# Antibody mutations against a DUF4177 protein

The target is a DUF4177 domain-containing protein from Bacteroidota.

Target sequence: MEKFEYKILNISRQHLKREKFQEELIGRLNDLGELGWEVITIEGLTEASLLMQAGHTGEILFILKRKKVF

Starting antibody Fv, numbered sequentially along each chain: VH: EVQLVESGGGLVKPGGSLRLSCAASGFTITYYSMNWVRQAPGKGLEWVGRIRHKGSSRPTDYAAPVKGRFTISRDDSKNTLYLQMNSLKSEDTAVYYCTTTIGSVFTGKFKTYWGQGTLVTVSS VL: QSVLTQPPSVSGAPGQRVTISCTGSSSYIGSSEVIYWYQQLPGTAPKLIIYGNDKRASGVPDRFSASKSGPSASLAITGLQAEDEADYYCQSLEESDRLIFVFGTGTKVTVL

Predicted complex (target, then binder):
């Protein structure tokens, strides 16, 4: 029977517009790929009270899984 | 199409220094971690060290036998990886490879690239 | 330090199955480590054949397979062919905060 482990990357939308942060995120994803992680979904989270700051609020979740072996 | 090419190997006396280069082509090293691996003549593979992608807060790690003597650096604008080797010892005699793994979290596909290696001989 | 132990050699006739073990001699191989397998043909650089414990790299024939169970990993080659004659290395990648790489001692596969 197969077991899985999960990882969540919680990324601020505000940070994603910064080129330096984008470069770091790409590198972090490549490191996770080397370790066998796969993205199953990317979810956008927005708080209603922050919608007035269009496109600069809320979070993006990368949800990853990897098969775990005994 | 993707190539890693090492250079800078040669004969050096104990206590000497060498600087190895690894020129990458066919991809941009900026967003990938890069490794040095060595193989003494007739022996197995030994990891030397790793330098992480641009923007990492913890850029390098080294194997115990080389820590403090070897320094890995990168110049992303020249697409080149370096290994500075100081205080060389006879046990550092090996073929030195640069290598990287390109794994995708989105496709799950992996490829590894290895250079052809460059021979470093440390001898009196 | 950590050592991944492999048999020095294994052999088989063409068409046969050979298996290569890779076993940790310390606590370094555990459930959190990822095992890779490499093939090194004579006079060449190593080539990745297995990643993520059991996944074949691109272009690797399905007669190569691998598994990991606790401190032990295994590479199997079925339908052995002359071109499979090479040295084979396992390698662990520890996911800890240091990303420590450890190579196995190597196994020479001979095709009889």
């Amino acid at each position: 029977m197969e077991k899985f482990e999960y990882k969540i990357l919680n990324i601020s939308r505000q940070h994603l517009k910064r080129e330096k942060f984008q470069e770091e995120l790409i590198g972090r994803l490549n490191d996770l790929g080397e370790l066998g992680w796969e993205v199953i979904t990317i979810e956008g989270l927005t708080e209603a009270s922050l919608l007035m700051q269009a496109g600069h609020t809320g979070e993006i979740l990368f949800i990853l899984k990897r098969k775990k072996v005994f | 199409e993707v190539q890693l090419v090492e250079s800078g190997g040669g004969l050096v006396k104990p206590g000497g220094s060498l600087r190895l280069s690894c020129a990458a082509s066919g991809f941009t090293i900026t967003y990938y971690s890069m490794n040095w691996v060595r193989q003494a003549p007739g022996k197995g593979l030994e990891w030397v060290g790793r330098i992480r992608h641009k923007g990492s807060s913890r850029p390098t790690d080294y194997a115990a036998p080389v820590k403090g003597r070897f320094t890995i650096s990168r110049d992303d604008s020249k697409n080149t990886l370096y290994l500075q080797m100081n205080s060389l010892k006879s046990e550092d005699t090996a073929v030195y490879y640069c290598t990287t793994t390109i794994g995708s979290v989105f496709t799950g596909k992996f490829k590894t690239y290895w250079g052809q290696g460059t021979l470093v001989t440390v001898s009196s | 330090q950590s050592v991944l132990t492999q048999p020095p050699s294994v052999s088989g006739a063409p068409g046969q199955r050979v298996t290569i073990s890779c076993t940790g001699s310390s606590s370094y191989i555990g459930s959190s480590e990822v095992i890779y397998w490499y093939q090194q043909l004579p006079g060449t650089a190593p080539k990745l054949i297995i990643y993520g414990n059991d996944k074949r790299a691109s272009g690797v024939p399905d007669r190569f397979s691998a598994s990991k169970s606790g401190p032990s990993a295994s590479l199997a080659i079925t339908g052995l062919q002359a071109e499979d004659e090479a040295d084979y290395y396992c390698q662990s990648l520890e996911e800890s905060d240091r990303l420590i790489f450890v190579f196995g001692t190597g196994t020479k596969v001979t095709v009889l």

Every structure here is predicted, and every verdict on binding comes from scoring its interface rather than from measurement.

## CDR-H3 and neighboring loops

Round 1 pairs heavy F110G with light Y36P, and the result is inferior to the starting design by the score. Heavy F110 originally rests against target G33 and E34, while light Y36 hydrogen-bonds to the E34 backbone. With both aromatic side chains gone, the model cannot place the antibody reliably. Neither mutation can be blamed individually.

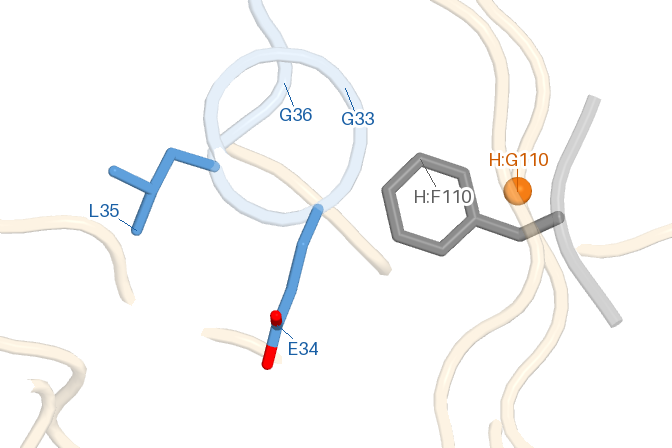
Heavy F110G near target G33, E34, L35 and G36, with the old side chain gray, the new one orange and target residues blue. The close-ups each come from a single predicted structure, whose polar contacts are dashed; the text follows the consensus of the predictions, so the two can differ.

In round 2, heavy F106P is predicted to impair binding severely. The phenylalanine lies against target V39, in a strand, and the variant has no dependable pose. Proline may both remove useful packing and distort the backbone beside heavy V105, which hydrogen-bonds to that strand.

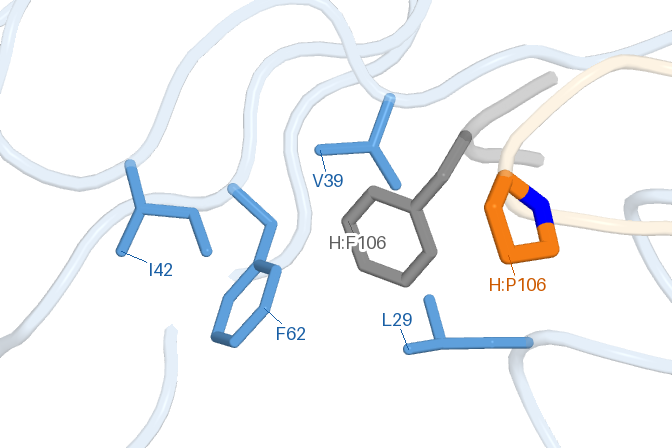
Heavy F106P with target L29, V39, I42 and F62.

Heavy G103E, in round 3, is computed to be highly unfavorable. Glycine only grazes N30 and G33 on the target helix, and with glutamate no convincing complex emerges. A longer, charged side chain may fit poorly so close to the helix.

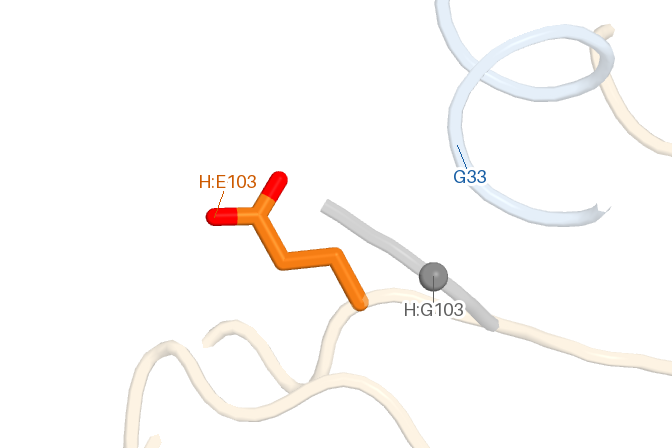
Heavy G103E laid onto the earlier design's pose, beside target G33.

Round 4 tries heavy Y31M, which is expected to leave affinity about unchanged. Like tyrosine, methionine packs against target E23 and I26 and keeps a backbone hydrogen bond to N30, suggesting that the ring is dispensable. The mutation is not kept.

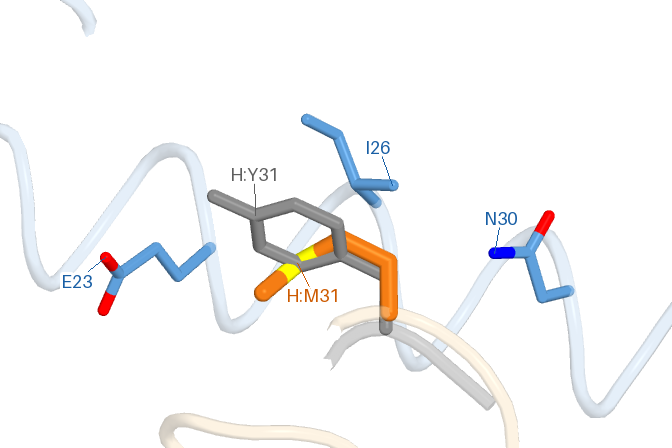
Heavy Y31M with target E23, I26 and N30.

With heavy G103L in round 5, the antibody is far less likely to bind, by the model. Glycine's light touch on target N30 and G33 again gives way to an uncertain pose. Since leucine is neutral, bulk is a more plausible shared problem than charge.

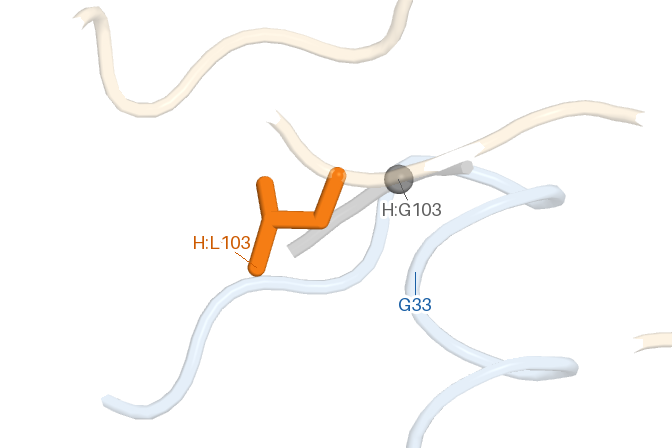
Heavy G103L laid onto the earlier design's pose, beside target G33.

Round 6, heavy F106I, is far inferior by the score. No reliable arrangement replaces the phenylalanine's contact with target V39. Isoleucine is hydrophobic too, so the shape or reach of the flat ring probably matters.

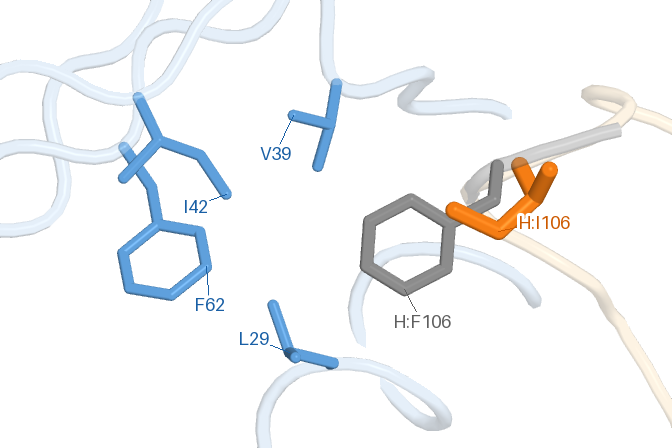
Heavy F106I with target L29, V39, I42 and F62.

## Around target G33 and E34

Heavy G103S, in round 7, is predicted to improve binding and replaces the starting design as the running best. Where glycine hardly reaches the target, serine packs against G33 and hydrogen-bonds to the E34 backbone. Backbone carbonyls near a helix's end often lack partners, which may suit a small hydroxyl.

Elsewhere, heavy Y31 gains a hydrogen bond to target E23, and heavy H53 to the target G27 backbone. The salt bridge to target D31 passes from heavy R50 to R52, while heavy S33 loses its bond to D31 and heavy F110 leaves target G33.

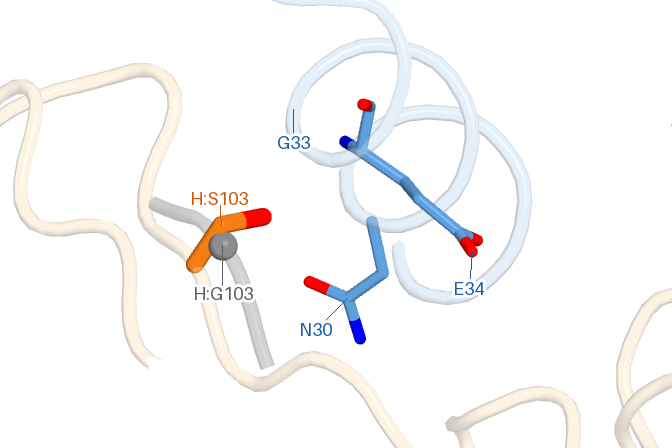
Heavy G103S with target N30, G33 and E34.

Round 8 combines heavy S103H with light L99K and is expected to reduce affinity relative to the running best. Histidine keeps serine's contacts, while lysine trades leucine's packing against target D31 and L35 for a salt bridge to D31. However, heavy T101 loses target E34, and heavy V105 loses target L32 and L64. The lost packing may outweigh the new charge pair, though the mutations' effects cannot be separated.

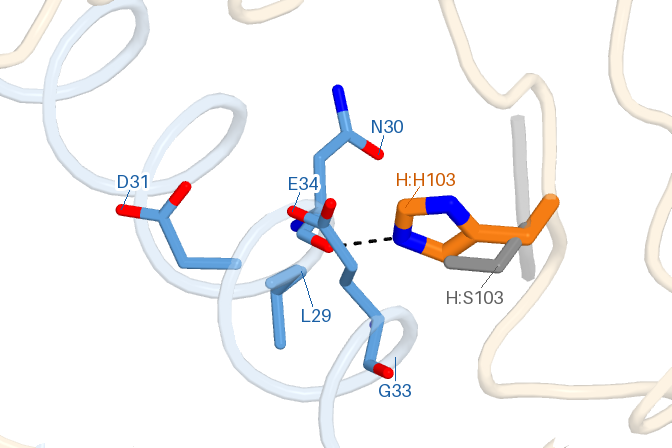
Heavy S103H with target L29, N30, D31, G33 and E34.

In round 9, heavy S103R is computed to be unfavorable. Arginine still touches target G33 and gives up the E34 backbone bond, instead packing against G36, bonding to its backbone and forming a salt bridge with E38. Meanwhile, heavy V105 loses target L64 and heavy F110 loses target E34. Accommodating the long side chain seems to disturb the rest of the loop.

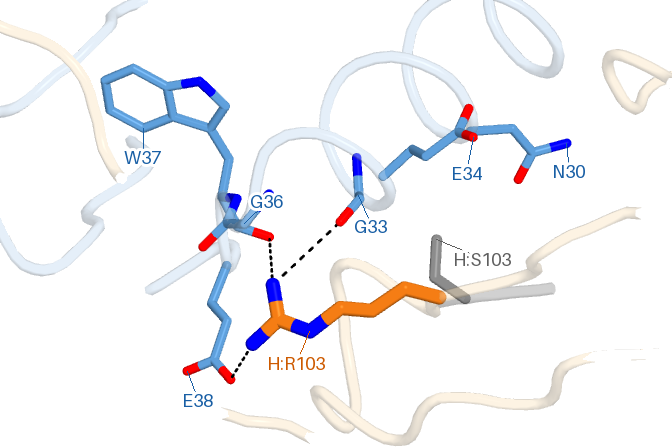
Heavy S103R with target G33, E34, G36 and E38.

Round 10 brings heavy F110T, which is superior by the score and joins G103S in the running best. The ring's contact with target E34 disappears, and threonine merely brushes G33. Heavy S103 now packs against E34 instead of bonding to its backbone. These contacts do not clearly explain the gain.

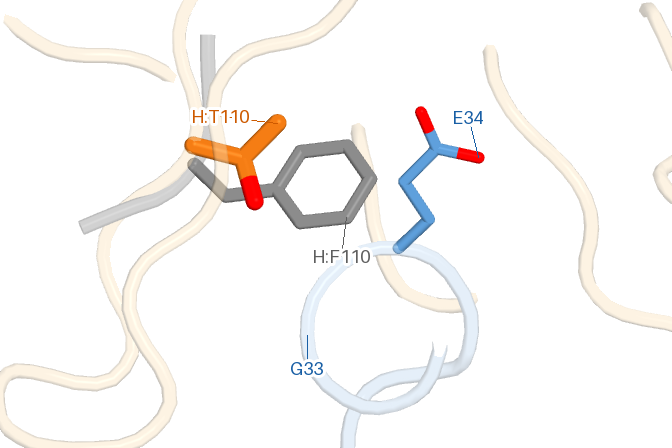
Heavy F110T with target G33 and E34.

## Along the helix and adjacent strand

Heavy K54H, in round 11, is expected to reduce affinity sharply. Lysine packs against target E23 and forms a salt bridge with it, whereas the shorter, mostly neutral histidine scarcely reaches E23 or E24. The bonds gained by heavy Y31, R52 and H53 in round 7 also vanish. A new salt bridge from light E95 to target K7 apparently cannot compensate.

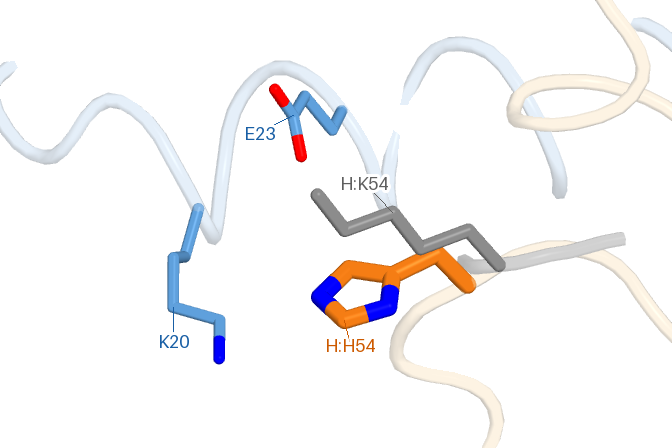
Heavy K54H with target K20 and E23.

Round 12 joins heavy S103R to light L99V, making the antibody much less likely to bind, by the model. Arginine exchanges serine's packing against target E34 for contacts with G36 and E38, while valine loses leucine's hold on D31 and L35. Heavy T101, V105 and F106 lose target E34, L64 and F62, respectively. Valine may add to the penalty, but the background has changed since round 9, so its share is uncertain.

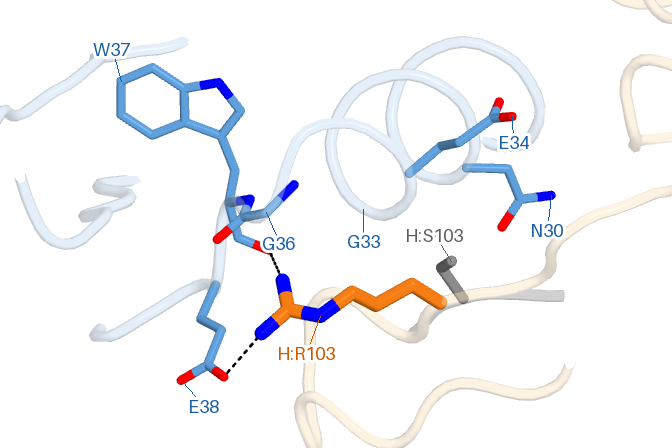
Heavy S103R with target N30, G33, E34, G36, W37 and E38.

In round 13, heavy F106Y is predicted to impair binding. In the running best, phenylalanine nestles among target L29, V39 and F62, but tyrosine only skims V39. Its hydroxyl is probably costly to bury in this nonpolar patch.

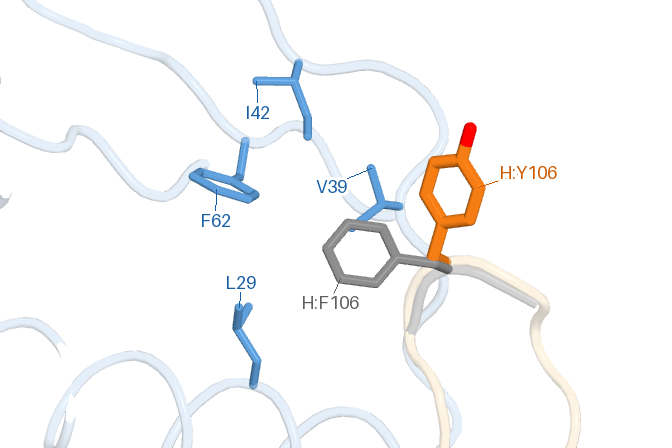
Heavy F106Y with target L29, V39, I42 and F62.

Light Y36L, in round 14, is computed to be strongly unfavorable. Leucine cannot reproduce tyrosine's hydrogen bond to the target E34 backbone and makes no lasting contact. Although light K55 gains a salt bridge to target E38, heavy Y31 loses its bond to target E23, and heavy R52 and H53 lose contacts with target D31. The tyrosine may therefore help orient both chains.

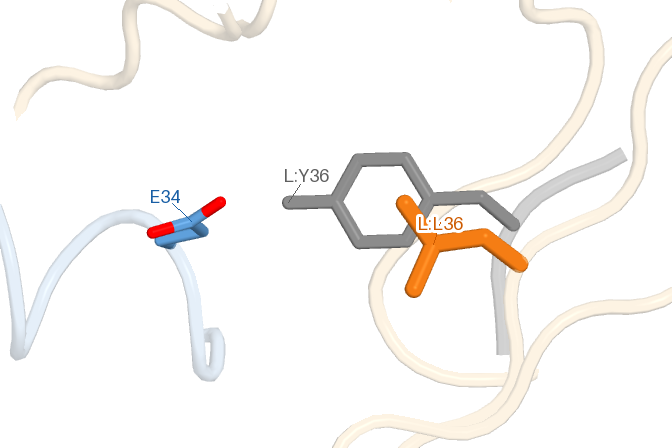
Light Y36L with target E34.

## The heavy chain around target D31

Round 15 tests heavy R52K, which is about equivalent by the score and is not carried forward. Lysine preserves the salt bridge to target D31, suggesting that either positive residue serves. Heavy R50 loses its bridge to target E34 and heavy F106 loses target F62, with no evident net cost.

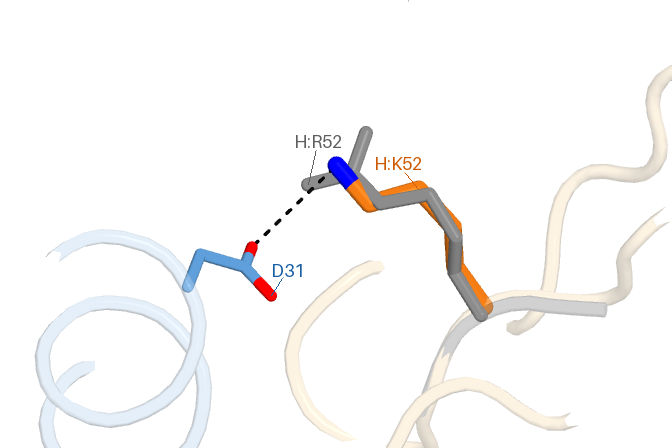
Heavy R52K with target D31.

Heavy I29F/H53Y, in round 16, is expected to enhance affinity, and both mutations enter the running best. Heavy position 29 has no stable target contact before or after. Tyrosine gives up histidine's hydrogen bonds to target G27 and D31 but extends the packing from those residues to E24 and R28.

Target D31 regains heavy S33 and R50 while losing R52, and heavy T101 gains a hydrogen bond to target E34. Target E23 loses its bond to heavy Y31 and its packing with heavy K54. Broader coverage of the helix may explain the gain, but an indirect contribution from heavy F29 remains possible.

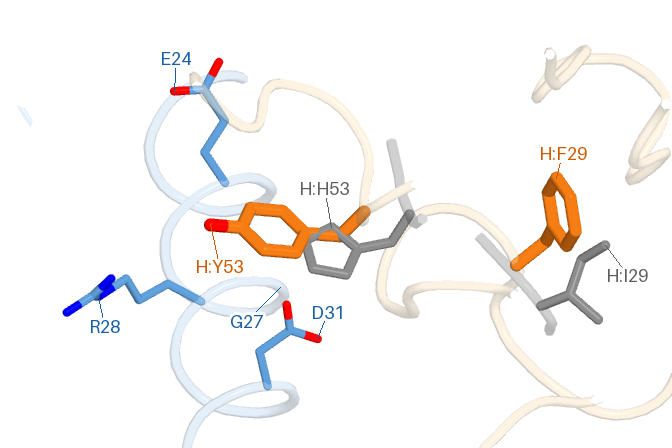
Heavy I29F/H53Y with target E24, G27, R28 and D31.

Round 17, heavy S33D, is predicted to impair binding greatly. Serine hydrogen-bonds to target D31, whereas the aspartate variant cannot be placed with confidence. Repulsion between neighboring carboxylates is a likely cause.

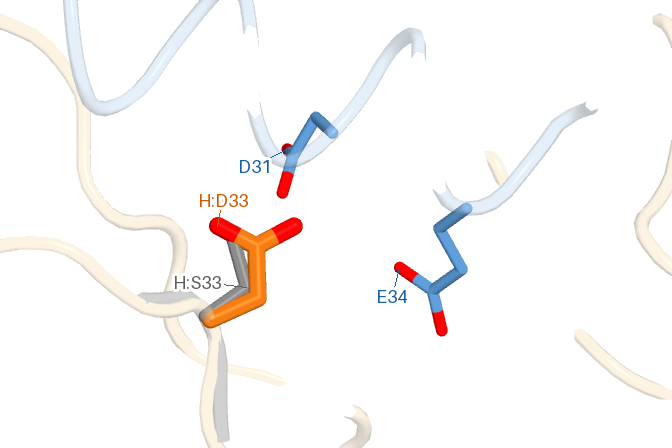
Heavy S33D laid onto the earlier design's pose, with target D31 and E34.

## The interface as a whole

The overall best design carries heavy I29F/H53Y/G103S/F110T and an unchanged light chain. It is far superior to the start by the score, and its interface is predicted with confidence.

Its sequence is: VH: EVQLVESGGGLVKPGGSLRLSCAASGFTFTYYSMNWVRQAPGKGLEWVGRIRYKGSSRPTDYAAPVKGRFTISRDDSKNTLYLQMNSLKSEDTAVYYCTTTISSVFTGKTKTYWGQGTLVTVSS VL: QSVLTQPPSVSGAPGQRVTISCTGSSSYIGSSEVIYWYQQLPGTAPKLIIYGNDKRASGVPDRFSASKSGPSASLAITGLQAEDEADYYCQSLEESDRLIFVFGTGTKVTVL

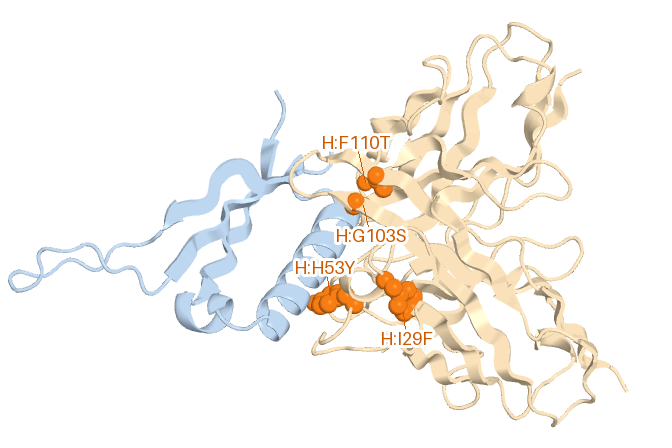
The whole final complex, with the target pale blue, the antibody pale orange and side chains that differ from the start as orange spheres.

The predictions favor a binder that engages both the target's acidic helix and the hydrophobic patch beside it. At the patch, heavy V105 packs against target L29, L32, V39 and L64 and pairs backbones with V39. Heavy 106 does best as phenylalanine, ahead of proline, isoleucine and tyrosine.

Along the helix, the favored design places positive heavy K54 opposite target E23, and heavy R50 opposite target D31 and E34. Hydroxyl groups add hydrogen bonds, from heavy S33 to D31 and from heavy T101 and light Y36 to E34. The model also prefers a small serine at heavy 103, threonine over phenylalanine at heavy 110, and tyrosine at heavy 53, tested only alongside F29. Heavy 31 tolerates methionine, and heavy 52 tolerates lysine.

The predictions argue against bulk at heavy 103, an acid facing target D31, and giving up the charge of heavy K54 or the tyrosine at light 36. They also caution against accepting a new salt bridge at the expense of existing packing.